# Mutating a minibinder against HypA

The starting design was a 68-residue minibinder against the hydrogenase maturation factor HypA from Neisseriales. Nothing was measured at the bench: every structure and every effect on binding was computed.

Target sequence: MHEFSLCQGIIKQVAKANHERLDNVAEVSIEVGKLAGVDVESLQFWFPVVAEKMNCTMLKLNLEQVDGLARCNQCGTSFNLLNLYDPCQNCGAFSDYVIEHGRELLVKSFSLNS

Starting binder: KKIKIPNKESPEAKEVQLEYLYKELLKLKKKGHKITRKDMRNLFRNFFDDEEEFERRIEIYEELFFNQ

Backbone model:
């Protein structure tokens, strides 16, 4: 299950950044693009389950979604990209665009218990 | 106290994104959409910064997709 493995990876990144210590971490903040292929509801569902398995039961997930944005190589229009394969909304070009936002799946920060 | 982590995507995240894109393209193919090698390369390139890695990986995806 992708979301389960992603949760493990998120917590491992925090542990690595926090000298392999998780018991003093209160919250982790992540950015998830709408084009990242991740079911955010599933990710949020599995996070506490994975956190418990990794002995950080109180660790909370703060998740921010990022809209998809593309710039068409044929007409130069910037448009909202809902699916990775949608045509340019202005000229209909298929695939021939650069995705500028919405692919994010990264850990931004974490906070410690006071 | 908030500690920022450098913006690096985990290896797991990249593989999830690539698998998602591939599966979505397969769904389009099954519905009768024509997807060319150029289309596939354009879409997949968005997920690679390194040209050598892209060329190595895309050949595998192309073989799987077009030889089904």
């Amino acid at each position: 299950m992708h979301e389960f493995s992603l949760c493990q990876g998120i917590i491992k990144q925090v542990a690595k950044a926090n000298h392999e210590r998780l018991d003093n971490v209160a919250e982790v903040s992540i950015e998830v693009g709408k084009l990242a292929g991740v079911d955010v509801e599933s990710l949020q569902f599995w996070f506490p389950v994975v956190a418990e398995k990794m002995n950080c039961t109180m660790l909370k997930l703060n998740l921010e979604q990022v809209d998809g944005l593309a710039r068409c190589n044929q007409c130069g229009t910037s448009f909202n990209l809902l699916n990775l394969y949608d045509p340019c909304q202005n000229c209909g070009a298929f695939s021939d665009y650069v995705i500028e936002h919405g692919r994010e799946l990264l850990v931004k920060s974490f906070s410690l218990n006071s | 106290k908030k500690i920022k982590i450098p913006n690096k995507e985990s290896p797991e995240a990249k593989e999830v994104q690539l698998e998602y894109l591939y599966k979505e393209l397969l769904k389009l193919k099954k519905k009768g959409h024509k997807i060319t090698r150029k289309d596939m390369r354009n879409l997949f390139r968005n997920f690679f910064d390194d040209e050598e890695e892209f060329e190595r990986r895309i050949e595998i995806y192309e073989e799987l997709f077009f030889n089904q």

The binder's N-terminal segment paired with a target strand through backbone hydrogen bonds to target K108, F110 and L112. Its first helix ran past target H2, L6, A36 and G37 to the target loop bearing L84 and Y85. Its second helix lay against target F94, S95, Y97, I99 and R103. Below, residues belong to the binder unless marked as the target's.

## 1. I5->F and E19->L

I5 rested against target A17, V107 and F110, and E19, in the first helix, hydrogen-bonded to target H2. The variant was predicted to keep roughly the starting affinity.

F5 retained the backbone bond to target K108 and spread onto target Q13, V14 and S109, while L19 made no lasting contact. A gain may have offset a loss, or neither mattered much. The start remained the working design.

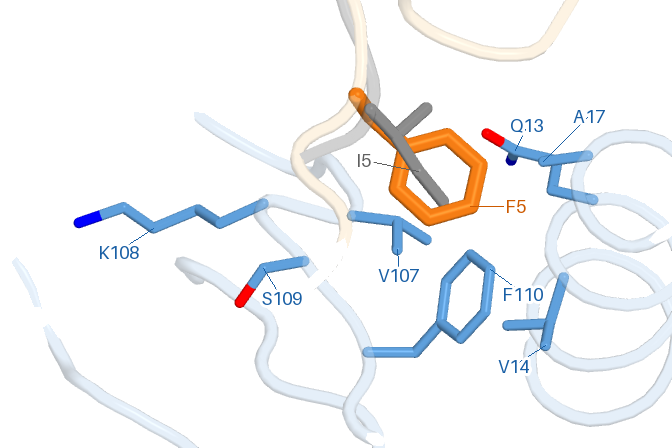
I5->F, with the old side chain in gray, the new one in orange, and target residues including Q13, A17, V107 and F110 in blue. These views use one predicted model apiece and draw its polar contacts as dashes; a bond that most other predictions lack is treated as absent in the text.

## 2. S10->N and E24->Q

Loop residue S10 grazed target Q13, and E24, in the first helix, lay against target Y85 and hydrogen-bonded to it. Under these mutations, computed affinity hardly moved, and neither was kept.

N10 stayed peripheral. Q24 still touched target Y85 but lost the hydrogen bond, which suggested that this bond contributed little.

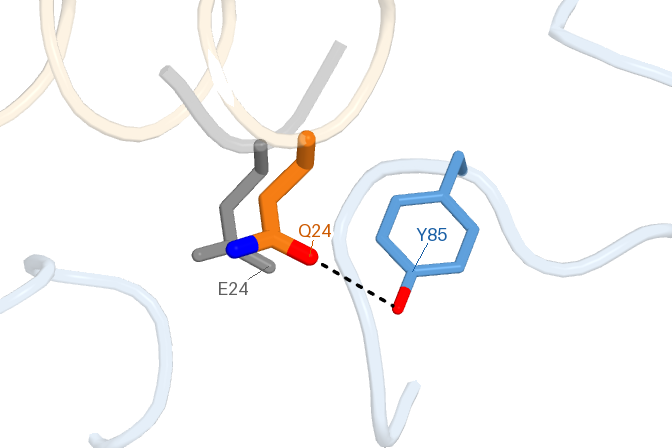
E24->Q beside target Y85.

## 3. K2->E, K4->Y and E19->Y

On the binder's strand, K2 touched target S109 and K4 skimmed target K108 and S109; E19 bonded to target H2. The computed verdict was inconsequential, so the working design stood.

E2 added a hydrogen bond to target S109, and Y4 settled against target K108 and S109. Y19 found no stable partner, and E24 lost its bond to target Y85. The strand's gains may simply have balanced the helix's losses.

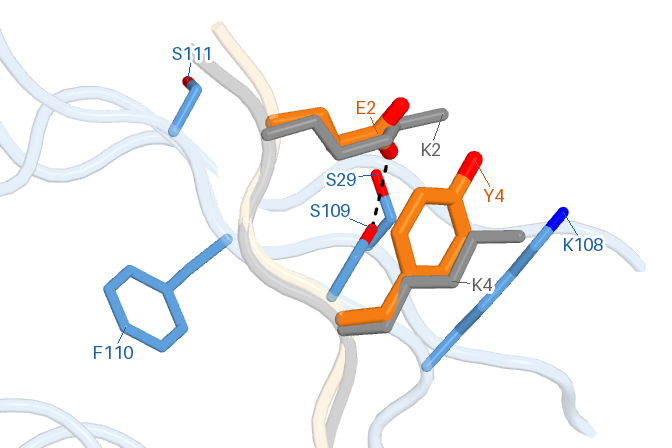
K2->E and K4->Y near target K108, S109, F110 and S111.

## 4. Y20->H and N46->Q

Y20, in the first helix, contacted target G37 and L84. N46, in the second, sat against target I99 and bonded to its backbone. Together the mutations were predicted to be neutral for binding, and were dropped.

H20 kept target G37 but lost target L84. Q46 bonded to the backbone of both target Y97 and I99, plausibly through its longer reach, and E9 gained a bond to the backbone of target L105. These shifts brought no evident net benefit.

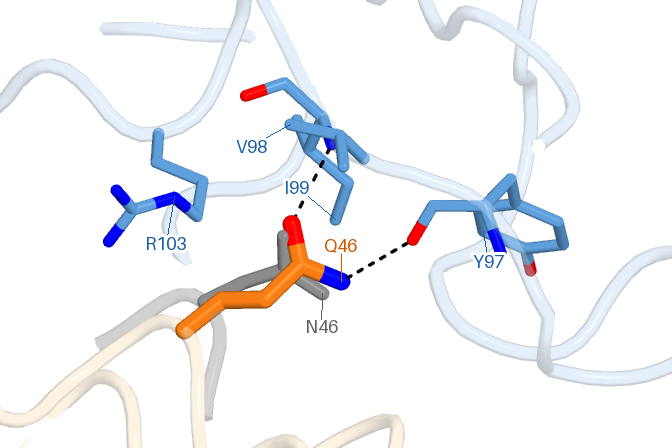
N46->Q with target Y97, V98, I99 and R103.

## 5. I3->V, L43->I and N46->L

Strand residue I3 lay against target F110 and L112. In the second helix, L43 met target S95 and Y97, and N46 bonded to the backbone of target I99. The prediction marked this set as affinity-reducing, and it was discarded.

The binder could not be placed reliably, so no new contacts could be read. A leucine side chain cannot replace asparagine's hydrogen bonds, and the other mutations reshaped hydrophobic contacts; any of the three could have contributed.

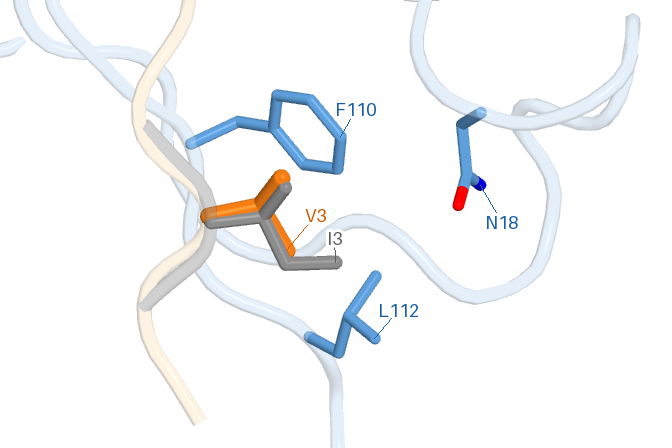
I3->V near target N18, F110 and L112.

## 6. K1->L, E9->D and E12->L

K1 paired with target L112 through its backbone. Loop residue E9 only brushed target R103, E104 and L105, as E12, in the first helix, did target L6. The variant was expected to bind about as well as the working design, which stayed unchanged.

L1 added packing against target L112 and L12 against target L6, while the shorter D9 had no persistent contact. The extra hydrophobic contact was apparently insufficient in this combination.

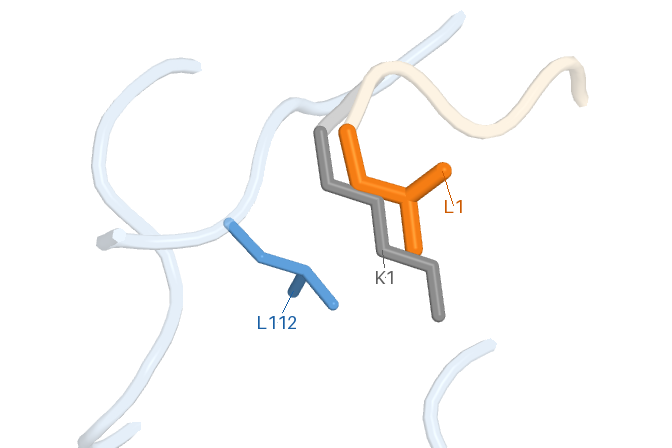
K1->L beside target L112.

## 7. K1->G, N7->K and Q17->N

K1 had its backbone bond to target L112, and loop residue N7 leaned on target L106. Q17, in the first helix, touched target A36 and bonded to the backbone of target R103. Under these mutations, predicted affinity moved upward, and all three entered the working design.

K7 formed a salt bridge with target E31 while still touching target L106. N17 added a bond to the backbone of target G37, and V16 and Y20 gained contacts on that target loop. G1 made only glancing contact. The charge pair and a closer fit around the shorter amide were both plausible causes, though neither was isolated.

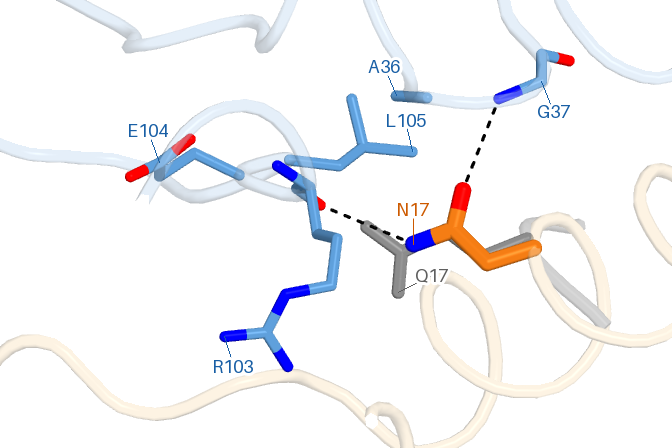
Q17->N among target A36, G37, R103 and L105.

## 8. E9->Q and E12->I

In the new working design, neither glutamate held a stable target contact. The modelled verdict was beneficial, and both mutations were carried forward.

Q9 bonded to the backbone of target R103 and L105 and lay against target E104, while I12 packed against target L6. N17 traded its bond to target G37 for one to the backbone of target A36. A neutral amide probably sat more easily than a carboxylate beside the acidic target E104, and isoleucine offered target L6 a nonpolar partner.

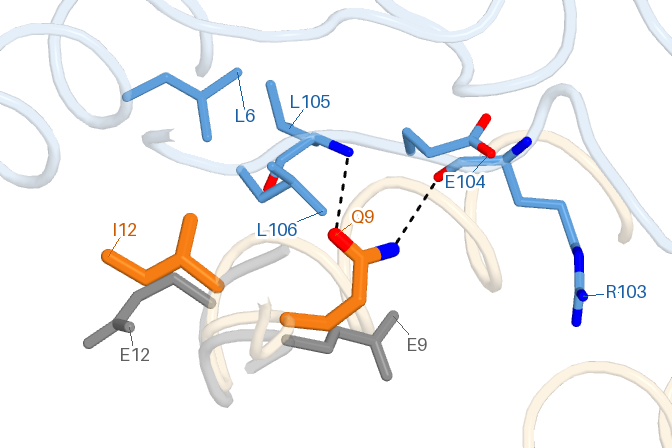
E9->Q and E12->I with target L6, R103, E104 and L105.

## 9. Y20->F and L43->I

Y20 nestled against target L35, G37 and L84, and L43 against target S95 and Y97. Applied to this binder, the pair was predicted to be strongly detrimental to binding, and was rejected.

F20 kept the same partners. I43 exchanged target Y97 for target Y85, which L25 also reached. Isoleucine branches close to the backbone and may have fitted this helical site poorly. It had also appeared in the unfavorable step 5, but never alone.

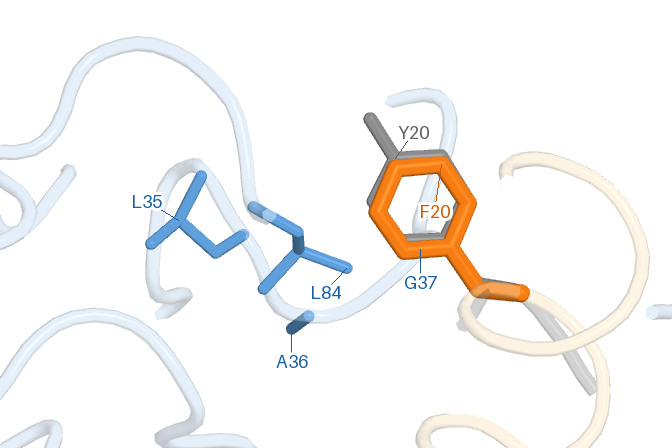
Y20->F with target L35, A36, G37 and L84.

## 10. K7->E and A13->N

K7 held the salt bridge to target E31, and A13, in the first helix, sat against target L105. The pair was annotated as sharply reducing predicted affinity, and was not kept.

E7 still touched target L106, but the salt bridge was gone. N13 scarcely met target L105, and Q9 lost its bonds to the target backbone. Charge repulsion at position 7 and a larger polar group in alanine's place could each have unsettled this stretch.

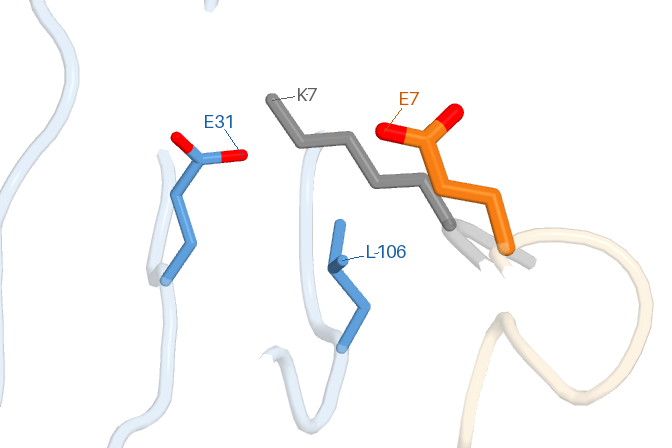
K7->E near target E31 and L106.

## 11. H33->Q and D39->P

H33, in the loop between the helices, had no regular target partner. D39, in the second helix, touched target F94 and hydrogen-bonded to target S95. The variant was predicted to gain affinity, and became the working design.

Q33 and P39 both packed against target Y85, joined by L25 and I35, while several contacts with target S95 disappeared. Farther away, S10 gained contact with target L105. Enclosing the tyrosine ring with largely nonpolar groups seemed to outweigh the lost hydrogen bonds.

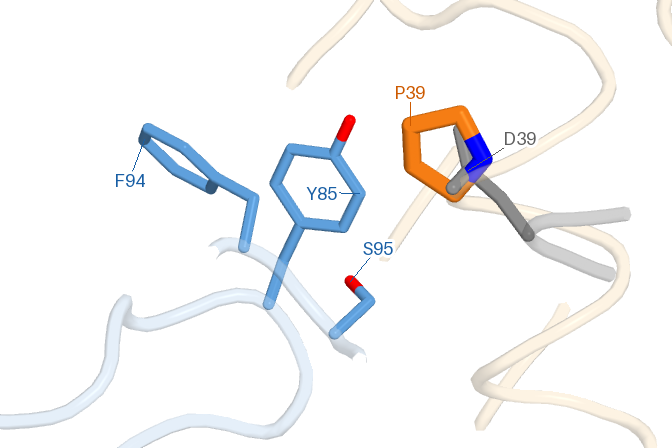
D39->P with target Y85, F94 and S95.

## 12. K2->L, V16->A and K34->G

K2 touched target S109, V16 in the first helix fitted among target H2, G37 and L105, and loop residue K34 grazed target Y85. Under these mutations, computed affinity fell steeply, and the working design was retained.

L2 and G34 made much the same contacts as before, but A16 lost valine's partners. S10 also let go of target L105, and E19 lost its bond to target H2. A gap at position 16 was a likely cause, although glycine could also have loosened the loop.

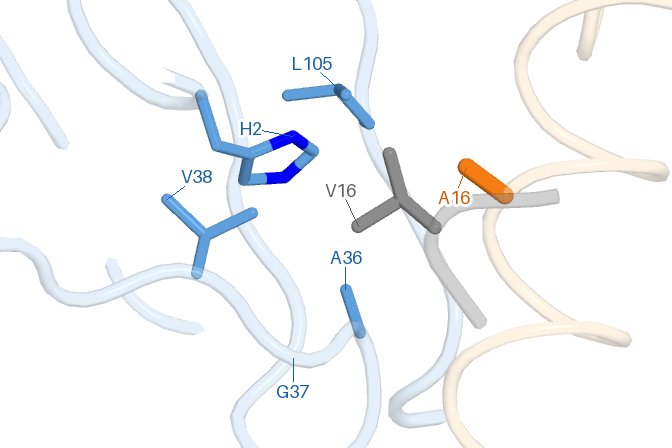
V16->A among target H2, G37, V38 and L105.

## 13. L28->N and N46->Q

L28, in the first helix, rested on target Y85, and N46 bonded to the backbone of target Y97 and I99. The predicted verdict was severely detrimental, so neither mutation was adopted.

N28 still touched target Y85. Q46 kept the hydrogen bonds but no longer packed against target I99, and L43 lost target L84. Since Q46 had been tolerated in step 4, suspicion fell on the polar N28 beside the tyrosine ring, though the surrounding design had since changed.

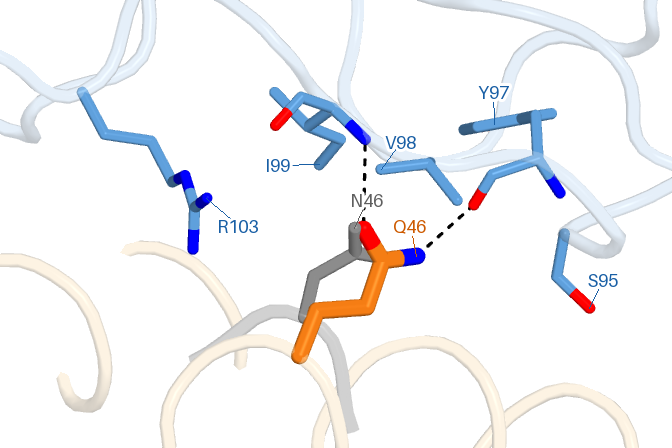
N46->Q near target Y97, V98, I99 and R103.

## 14. Q9->K and V16->Y

Q9 bonded to the backbone of target R103 and L105, and V16 contacted target H2, G37 and L105. These mutations were predicted to harm binding greatly, and were set aside.

Y16 reached target L6 and V38 as well and bonded to the backbone of target G37. However, K9 merely brushed target Q13, S10 lost its backbone pairing with target L105, and the K7 salt bridge broke. Either the loss of glutamine or the bulk of tyrosine may have displaced the binder's loop.

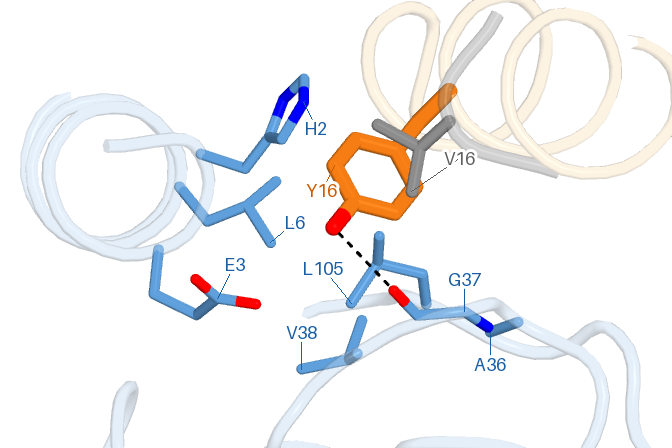
V16->Y among target H2, L6, G37, V38 and L105.

## 15. I5->M, Y20->F and K34->V

I5 met target A17, V107 and F110, Y20 met target L35, A36, G37 and L84, and K34 skimmed target Y85. The computed annotation was affinity-neutral, leaving the working design in place.

M5 extended to target Q13, F20 lost only target A36, and V34 stayed marginal. The Y20 hydroxyl thus looked dispensable, which pointed toward L43->I as the main liability in step 9.

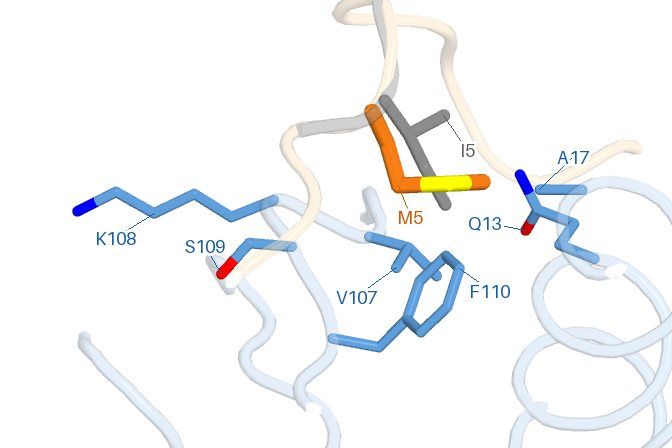
I5->M with target Q13, A17, V107 and F110.

## 16. Q9->E and S10->N

Q9 lay against target E104 and bonded to the backbone on either side, while S10 paired its backbone with target L105. The variant was predicted to lose affinity, and was not carried forward.

E9 had no lasting contact, N10 touched the target only lightly, and the K7 salt bridge was lost again. Repulsion between E9 and target E104 would fit step 8. N10 had been tolerated in step 2, but that was before S10 engaged target L105, so it may have shared the blame.

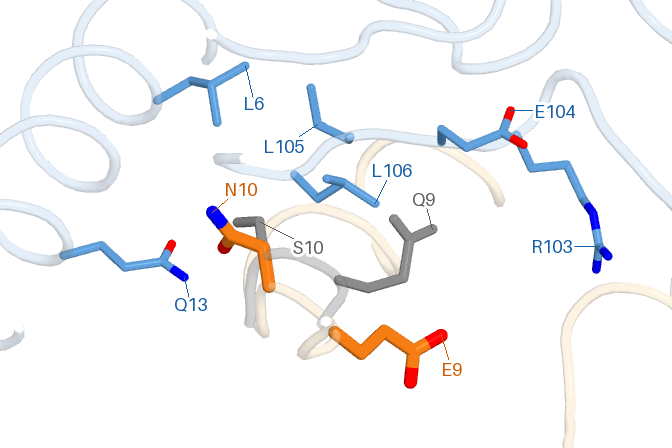
Q9->E and S10->N near target Q13, R103, E104 and L105.

## 17. I3->L and L43->Y

I3 lay against target F110 and L112, and L43 now sat among target L84, Y85 and Y97. Under these mutations, modelled affinity moved far downward, and both were discarded.

L3 preserved the strand contacts. Y43 lost target L84, reached target F94 and bonded to the backbone of target S95, while Q33 shifted from target Y85 to target F94. The larger ring probably disturbed the packing around target Y85, although a cost from L3 could not be excluded.

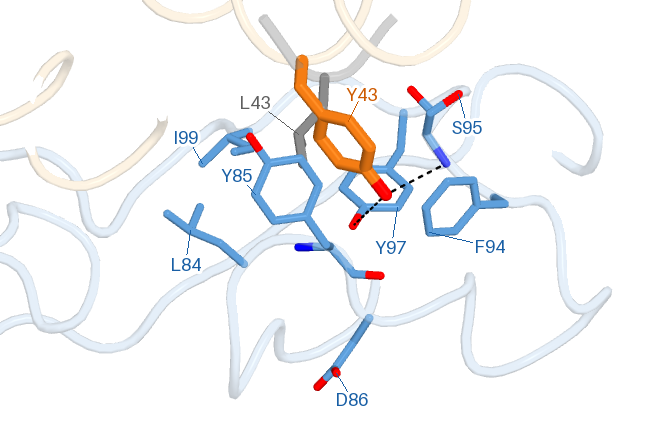
L43->Y among target L84, Y85, F94, S95 and Y97.

## The final design and what the predictions favor

The best design was the one from step 11: GKIKIPKKQSPIAKEVNLEYLYKELLKLKKKGQKITRKPMRNLFRNFFDDEEEFERRIEIYEELFFNQ

It carried K1->G, N7->K, E9->Q, E12->I, Q17->N, H33->Q and D39->P. It was predicted to bind far better than the start, and its interface was modelled with confidence.

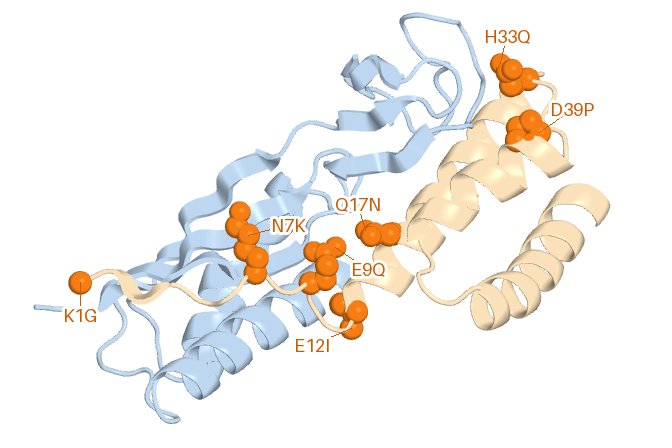
The final complex, with the target in pale blue, the binder in pale orange, and side chains that differ from the start as orange spheres.

Because mutations always came in groups, preferences at single positions remain inferences. The predictions favored an N-terminal segment paired with the target strand, with hydrophobic residues at positions 3 and 5 against target F110. In the following loop, they favored a positive charge at 7 facing target E31, a neutral glutamine at 9 bonding to the target backbone, and serine at 10 beside target L105.

Along the first helix, the favored pattern was nonpolar at 12, small at 13, valine-sized at 16, a short amide at 17 and aromatic at 20. Target Y85 was best surrounded by L25, L28, Q33, I35, P39 and L43, while an amide at 46 bonded to the backbone of target Y97 and I99.

The predictions disfavored variants with acidic residues at 7 or 9, lysine at 9, asparagine at 13 or 28, a much smaller or larger residue at 16, or isoleucine or tyrosine at 43. Extra contacts along the strand made little predicted difference, and new contacts elsewhere did not compensate when the loop at positions 7 to 10 or the packing around target Y85 was disturbed.